Target, a DUF1934 domain-containing protein from Bacillota: MTQFIVLKDKISDQKIYEGEGTISFEGKEKKKIAFHDKQASYIYKLYKDHCEIISESEMKVCLSLYPCQKGAGTIETPFGVIDVTTQTQKYEISEYLIELAYTLSLQGDEQLFHFGLELIEKE

Starting nanobody, numbered sequentially along its chain: ELQLVESGGGLVQAGGSLTVSCAASGRSIRLFALGWSRQAPGKERELVAGIALAGSTKYADSVKGRFTISRDNAKNTLYLQMNSLKPEDTAMYYCAASRNIYGLSGTLSNYQYWGQGTQVTVSG

Backbone model:
């Protein structure tokens, strides 16, 4: 199934992606949203109690995010795999919006991320 | 918050070399993708080089093979080594940073932090 989607960086108010995405289901409680442009590919896997975000261009980033909890992730580079940790501050999943805010930590450095993924119905 | 200040611009003869630097302050650059852009008089700003968190790089075709981007996270500094300079390389050079850790962007709007620029002038 395809649907129009918008991925937005809520901190900078910047659109990261706008266009078509593929919605699929793996079992009863797993939803997968996939989209790509010339520069990168993105996969959101939504489970009952957490989600996984997978994105890839020059690097592959895989994050597991749990509501109000610590999670884990990896950054795969040509020079090796870097382990990171996450701490989720906002976790809102609905039929039309996936809104996630989390802190990513690496070696004492931290960065806040806040993304909104909007699923827009075609009329 | 992250602040970026460029330096090292100047006048150089065609065929010459120059290194411009970008000092970051306020935050570590480790979790940022970084880039250099330039703007010539009367032209739109363009990205010329980018470098990801782990060091992978991307270059505009017009500078590939002549320019080298590098980062030193311990010194919180980004560099652009420019070799075989041409009069067409004359521009204001700006360093930039993006919170998008997923890859290098070819789009200026994906960079949220910008310096004030340093002028590079190449005389023929």
């Amino acid at each position: 199934m395809t649907q129009f989607i918008v991925l937005k960086d809520k901190i900078s108010d910047q659109k990261i992606y706008e266009g078509e995405g593929t919605i699929s289901f793996e079992g009863k409680e797993k939803k997968k949203i996939a989209f790509h442009d010339k520069q990168a590919s993105y996969i959101y896997k939504l489970y009952k109690d957490h989600c996984e975000i997978i994105s890839e261009s020059e690097m592959k980033v895989c994050l597991s995010l749990y509501p109000c909890q610590k999670g884990a992730g990896t950054i795969e580079t040509p020079f090796g795999v870097i382990d990171v940790t996450t701490q989720t501050q906002k976790y809102e999943i609905s039929e039309y919006l996936i809104e996630l805010a989390y802190t990513l930590s690496l070696q004492g450095d931290e960065q806040l991320f806040h993304f909104g993924l909007e699923l827009i119905e075609k009329e | 918050e992250l602040q970026l200040v460029e330096s090292g611009g100047g006048l150089v003869q065609a065929g010459g070399s120059l290194t411009v630097s970008c000092a970051a302050s306020g935050r570590s650059i480790r979790l940022f993708a970084l880039g250099w852009s330039r703007q010539a008089p009367g032209k739109e700003r363009e990205l010329v080089a980018g470098i990801a968190l782990a060091g992978s790089t991307k270059y505009a075709d017009s500078v590939k093979g002549r320019f080298t981007i590098s980062r030193d996270n311990a010194k919180n500094t980004l560099y652009l080594q420019m070799n075989s300079l041409k009069p067409e390389d004359t521009a204001m050079y700006y360093c930039a940073a993006s919170r998008n850790i997923y890859g290098l962007s070819g789009t200026l709007s994906n960079y949220q932090y910008w310096g004030q620029g340093t002028q590079v002038t190449v005389s023929g």

All structures and binding effects described here are predicted by computation; none is measured.

## Design 1: Ser28→Asp

Binder Ser28, in CDR1, hydrogen-bonds to target Asp109. What happens with aspartate in its place?

Prediction: The mutation is computed to be unfavorable, and the starting nanobody remains the baseline. No reliable bound structure emerges, plausibly because the two negative charges repel.

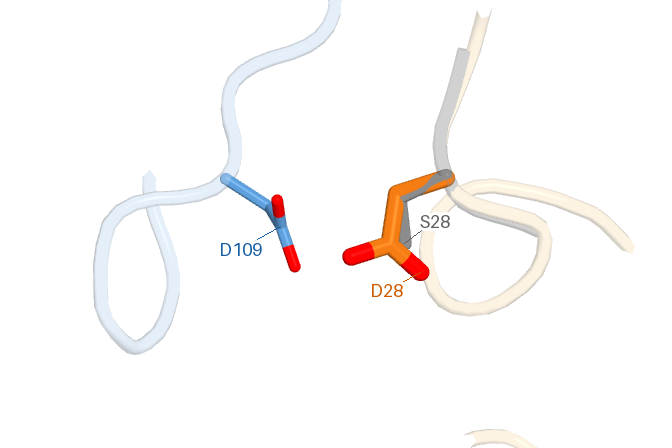
Ser28→Asp overlaid on the earlier pose near target Asp109, with the old side chain gray, the new one orange and target residues blue. Only one of the repeated predictions is pictured each time, with dashes for its possible hydrogen bonds; the discussion ignores those that don't recur across predictions.

## Design 2: Tyr102→Val

In CDR3, binder Tyr102 touches target Ser55, Val61 and Phe115, and hydrogen-bonds to Ser57 and the target's own Tyr102. How does the smaller valine compare?

Prediction: Valine is predicted to improve binding greatly and joins the baseline. It contacts target Ser55, Glu56, Ser57 and Val61 and forms a backbone-to-backbone hydrogen bond with Met59, although binder Asn110 loses its bond to target Gln14. A compact side chain may let the loop settle closer.

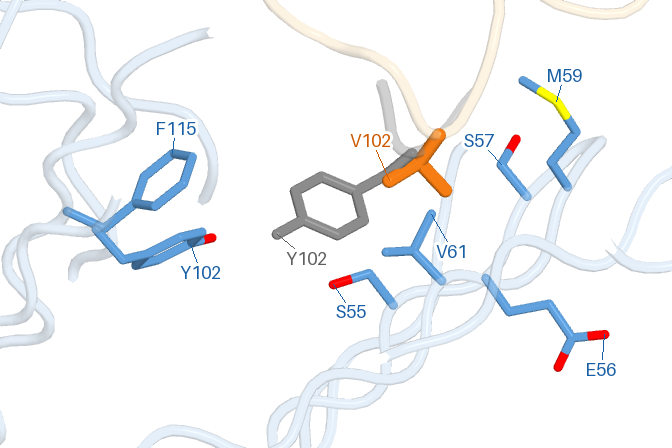
Tyr102→Val with target Ser55, Glu56, Ser57, Met59, Val61, Tyr102 and Phe115.

## Design 3: Arg99→Leu + Ser109→Leu

CDR3's Arg99 forms a salt bridge with target Asp9, touches Ile11 and hydrogen-bonds to Gln111 and Leu112. Binder Ser109 has a backbone hydrogen bond to target Gln14. What do two leucines do here?

Prediction: The calculation strongly disfavors the pair and leaves the binding pose uncertain. Losing arginine's polar contacts is a likely cause, but neither mutation is tested alone.

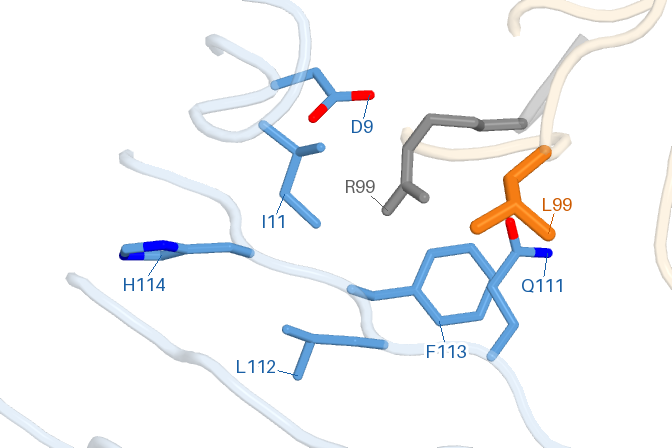
Arg99→Leu overlaid on the earlier pose, near target Asp9, Ile11, Gln111 and Leu112.

## Design 4: Leu31→Tyr

Leu31 in CDR1 nestles among target Leu104, Leu106, Asp109, Glu110 and Gln111, with a backbone hydrogen bond to the last. How does tyrosine fare there?

Prediction: The predicted effect is strongly negative. With no dependable pose, the reason is an inference: the ring may fit poorly in a space that suits leucine.

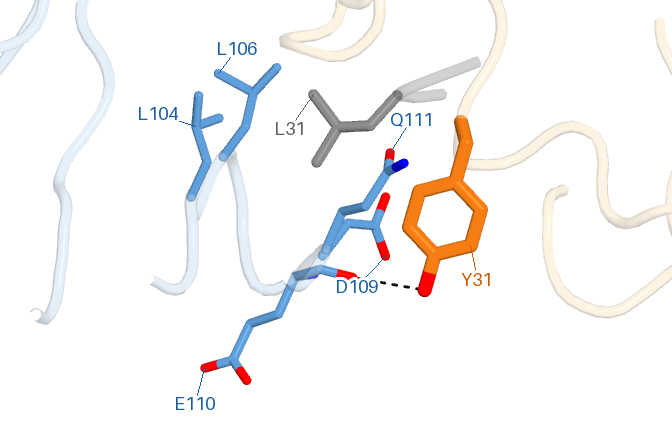
Leu31→Tyr with target Leu104, Leu106, Asp109, Glu110 and Gln111.

## Design 5: Leu31→Phe

What if binder Leu31, beside target Leu104 and Leu106, instead becomes phenylalanine, which lacks tyrosine's hydroxyl?

Prediction: This is computed to be highly unfavorable, again without a trustworthy pose. The hydroxyl alone therefore seems not to be the problem; shape probably matters as well as hydrophobicity.

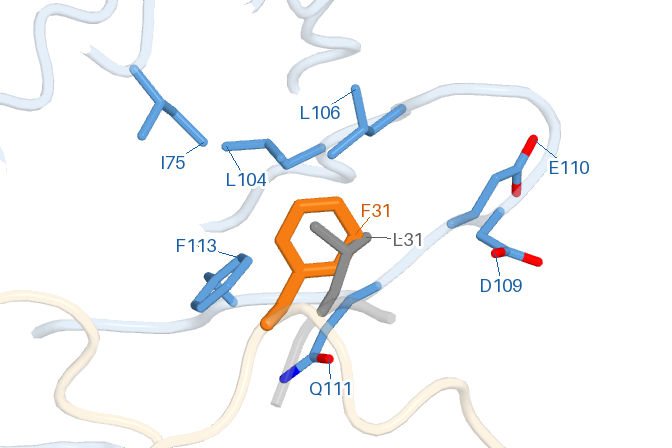
Leu31→Phe amid target Ile75, Leu104, Leu106, Gln111 and Phe113.

## Design 6: Gln112→Leu

Gln112 in CDR3 rests against target Ser12 and hydrogen-bonds to Gln14. What is the effect of a similarly sized, nonpolar leucine?

Prediction: Leucine is predicted to impair binding severely. The nanobody cannot be placed with confidence, perhaps because leucine's side chain offers these polar neighbors no hydrogen bond.

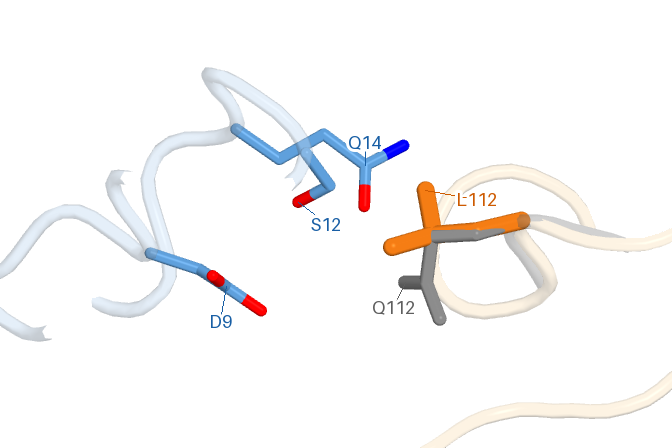
Gln112→Leu overlaid on the earlier pose, near target Asp9, Ser12 and Gln14.

## Design 7: Phe32→Gln + Gln112→Ser

CDR1's Phe32 lies against target Gln111, while binder Gln112 meets target Ser12 and Gln14. What if both become smaller polar residues?

Prediction: The combination is heavily disfavored by the calculation and yields no reliable complex. Glutamine may miss the ring's packing, and serine may be too short for its partners, but their effects cannot be separated.

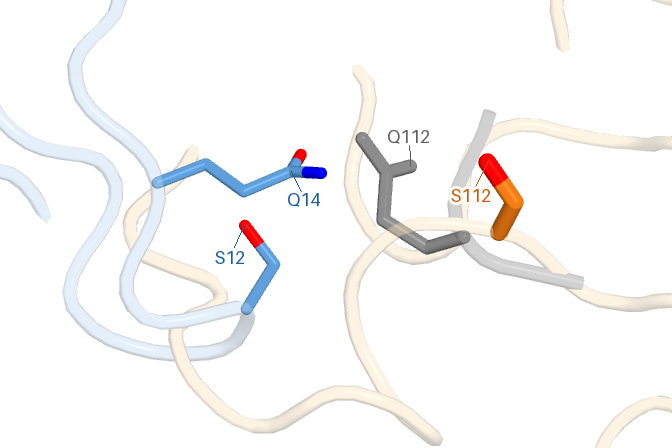
Gln112→Ser overlaid on the earlier pose, near target Ser12 and Gln14.

## Design 8: Ser56→Val

Ser56 in CDR2 only grazes target Pro78. What does valine change?

Prediction: The calculation favors valine, which is carried into the baseline. It sits against target Glu58, Pro78 and Phe79, and binder Arg27 gains a hydrogen bond to target Gln111. Valine's methyl groups probably suit the nonpolar proline and phenylalanine better than a hydroxyl does.

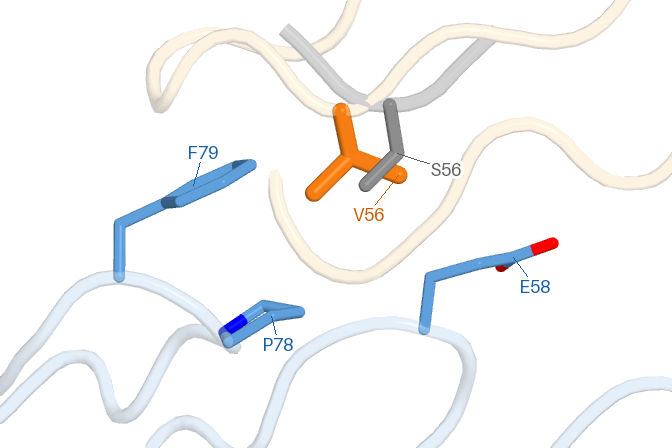
Ser56→Val with target Glu58, Pro78 and Phe79.

## Design 9: Leu31→His

Binder Leu31 still lies against target Leu104, Leu106 and Asp109 through Gln111. How does histidine, a smaller and more polar ring, perform?

Prediction: Histidine is computed to be very unfavorable, and its contacts cannot be assigned reliably. Like the larger rings, it may be a poor substitute for leucine's branched shape.

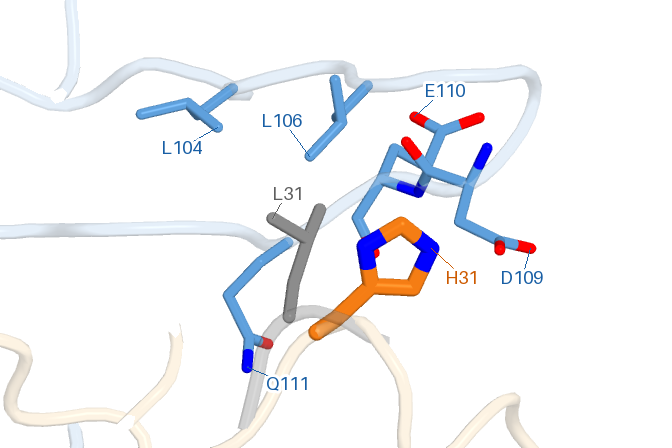
Leu31→His overlaid on the earlier pose, near target Leu104, Leu106 and Gln111.

## Design 10: Ala52→Thr + Gly106→Arg

Ala52 in CDR2 contacts target Met59, and Gly106 in CDR3 just brushes target Gln39. What comes of enlarging both?

Prediction: The predicted effect is positive, and both mutations enter the baseline. Thr52 keeps the contact with target Met59, while Arg106 leans on target Gln39 and forms a salt bridge with Glu58. Fuller packing or charge pairing could contribute; this design alone cannot say which.

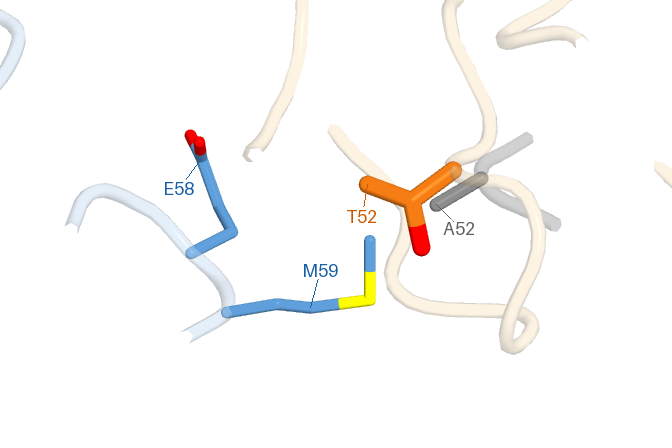
Ala52→Thr with target Glu58 and Met59.

## Design 11: Ser28→Thr

Binder Ser28 touches and hydrogen-bonds to target Asp109. Does threonine's extra methyl group matter?

Prediction: Computed binding is essentially unchanged, so the baseline keeps serine. Threonine preserves both interactions, presumably through its similar chemistry, although binder Arg30 no longer packs against target Gln107.

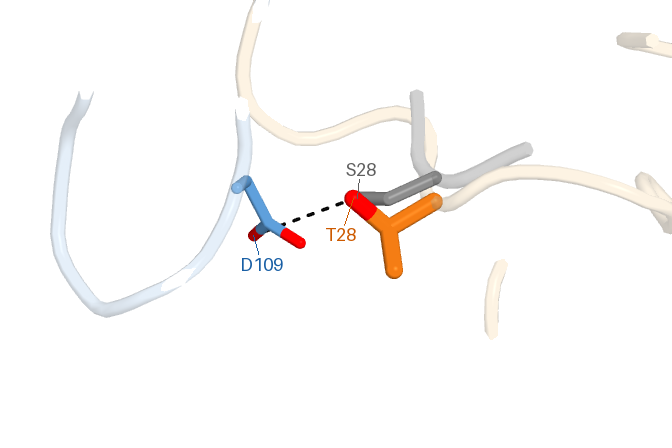
Ser28→Thr beside target Asp109.

## Design 12: Arg30→Asn + Ile101→Trp

CDR1's Arg30 touches target Leu106, hydrogen-bonds to Gln107 and forms a salt bridge with Asp109. CDR3's Ile101 contacts target Val61 and Phe113. What follows from shrinking the first and enlarging the second?

Prediction: Together they are predicted to impair binding greatly. Asn30 keeps only target Asp109 as a partner, with a hydrogen bond, while Trp101 reaches target Met59, Ile75, Leu104 and Phe113. Binder Ser28 loses target Asp109, and binder Leu31 loses target Leu104. The missing charge, the added bulk or both may unsettle CDR1.

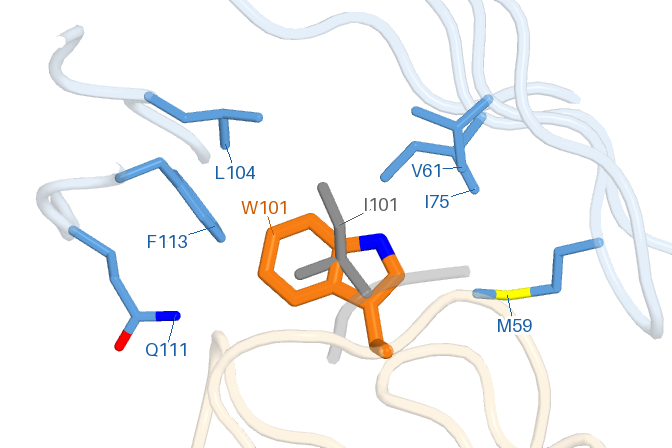
Ile101→Trp with target Met59, Val61, Ile75, Leu104, Gln111 and Phe113.

## Design 13: Arg106→Ser

Binder Arg106 contacts target Gln39 and pairs with Glu58. What happens with a short, uncharged serine?

Prediction: The calculation shows no clear preference, and arginine stays. Serine loses the salt bridge and scarcely reaches target Gln39. The gain in Design 10 therefore probably comes from binder Thr52, or from replacing glycine at all, rather than from charge pairing.

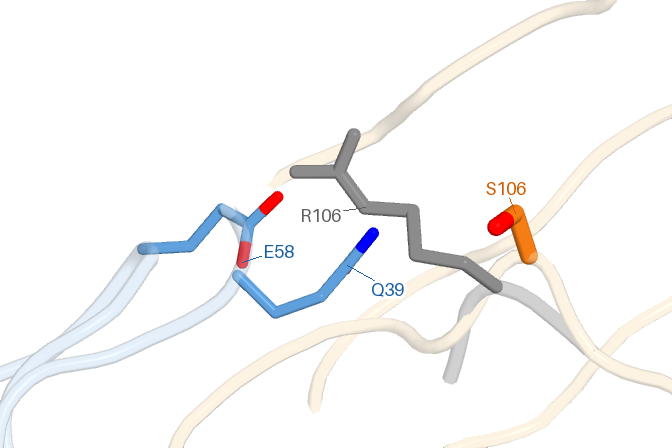
Arg106→Ser with target Gln39 and Glu58.

## Design 14: Ser28→His

How does a histidine ring compare with binder Ser28 as a hydrogen-bond partner for target Asp109?

Prediction: The predicted effect is about neutral, leaving the baseline as it is. Histidine makes the same contacts, suggesting that this position accepts hydrogen-bond donors of different sizes.

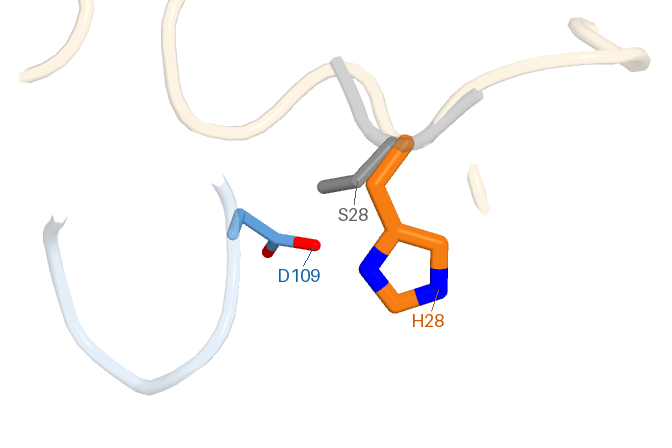
Ser28→His beside target Asp109.

## Design 15: Lys58→Arg

Lys58 in CDR2 forms a salt bridge with target Glu58. Does arginine make a difference?

Prediction: The exchange is computed to be roughly neutral, and lysine is retained. Arginine forms the same bridge, so either positive side chain appears to serve.

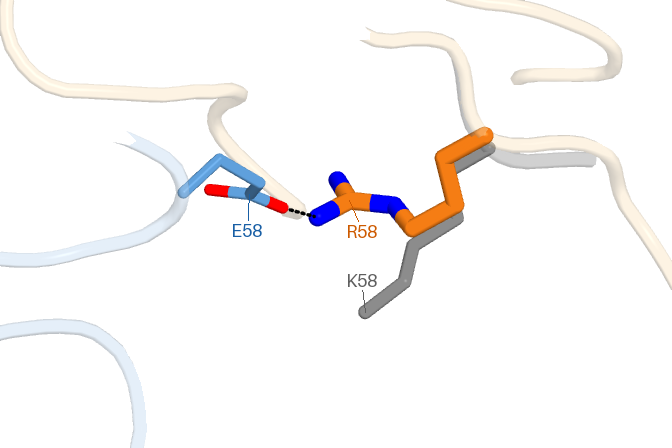
Lys58→Arg beside target Glu58.

## Design 16: Phe32→Ile

Binder Phe32 rests on target Gln111. What if it becomes isoleucine, still hydrophobic but branched?

Prediction: Isoleucine is strongly disfavored by the calculation. It makes only marginal contact with target Gln111. Binder Arg27 loses its hydrogen bonds to target Glu110 and Gln111, and binder Arg30 leaves target Leu106, although binder Val56 picks up target Phe79. The ring may help position CDR1 as a whole.

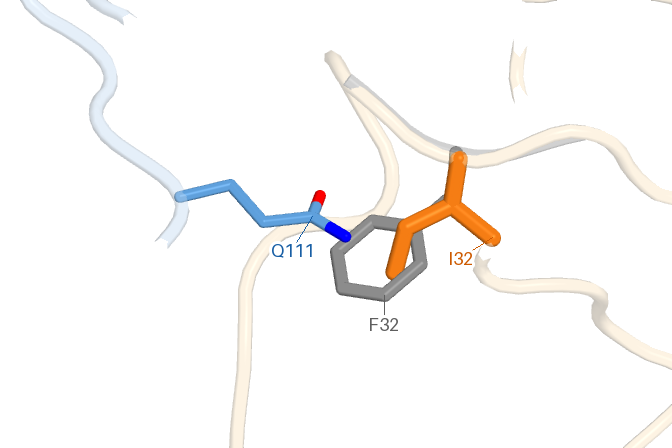
Phe32→Ile beside target Gln111.

## Design 17: Leu31→Asn + Leu104→Lys

Binder Leu31 occupies the patch around target Leu106 and Gln111. The binder's own Leu104, in CDR3, touches target Glu58 and makes a backbone hydrogen bond to it. How do polar replacements fare?

Prediction: The predicted effect is sharply negative, with no credible pose to show whether lysine pairs with target Glu58. Losing binder Leu31 could explain this, given the other variants there, but lysine may also contribute.

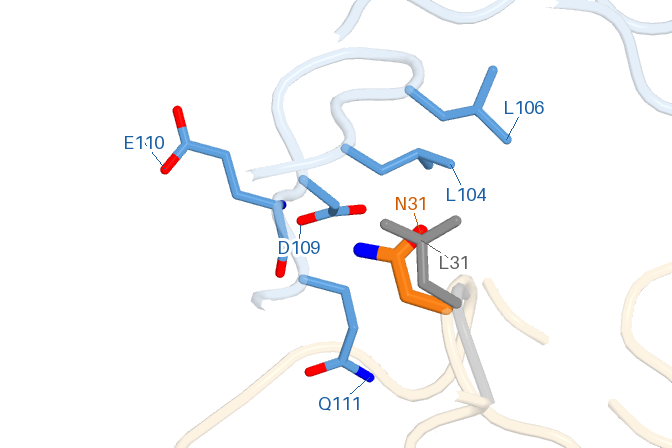
Leu31→Asn overlaid on the earlier pose, near target Leu104, Leu106 and Gln111.

## What the predictions favor

The best design carries Ala52→Thr + Ser56→Val + Tyr102→Val + Gly106→Arg. Its interface is modelled with confidence, and it is predicted to bind far better than the start.

Final sequence: ELQLVESGGGLVQAGGSLTVSCAASGRSIRLFALGWSRQAPGKERELVAGITLAGVTKYADSVKGRFTISRDNAKNTLYLQMNSLKPEDTAMYYCAASRNIVGLSRTLSNYQYWGQGTQVTVSG

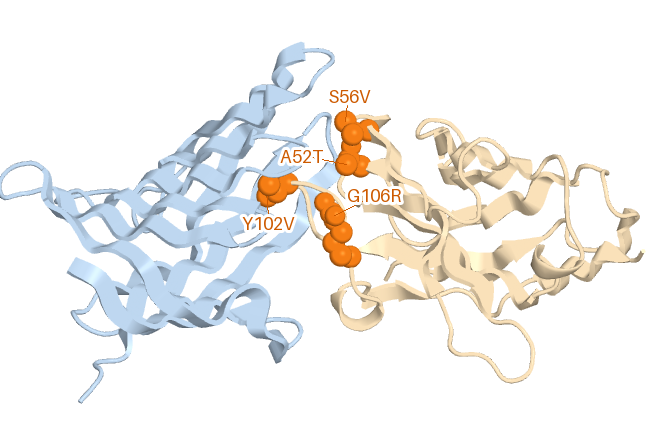
The final complex, with the target pale blue, the binder pale orange and side chains that differ from the start as orange spheres.

In CDR1, the predictions favor leucine at 31 against target Leu104 and Leu106, and phenylalanine at 32 against target Gln111. Target Asp109 is met by binder Arg30 and a hydrogen-bond donor at 28, whether serine, threonine or histidine.

Around target Ser55 to Val61 and Pro78, they favor compact branched binder residues: valine at 102 and 56, and probably threonine at 52. Binder position 58 accepts lysine or arginine, and 106 arginine or serine. The calculations also support keeping binder Gln112, although it has no clear contact in the final model, and more tentatively Arg99 and Ile101, which are changed only in paired mutations.

On the binder, the changes they disfavor are a negative charge at 28, rings at 31, loss of the ring at 32, a return to tyrosine at 102 and leucine at 112.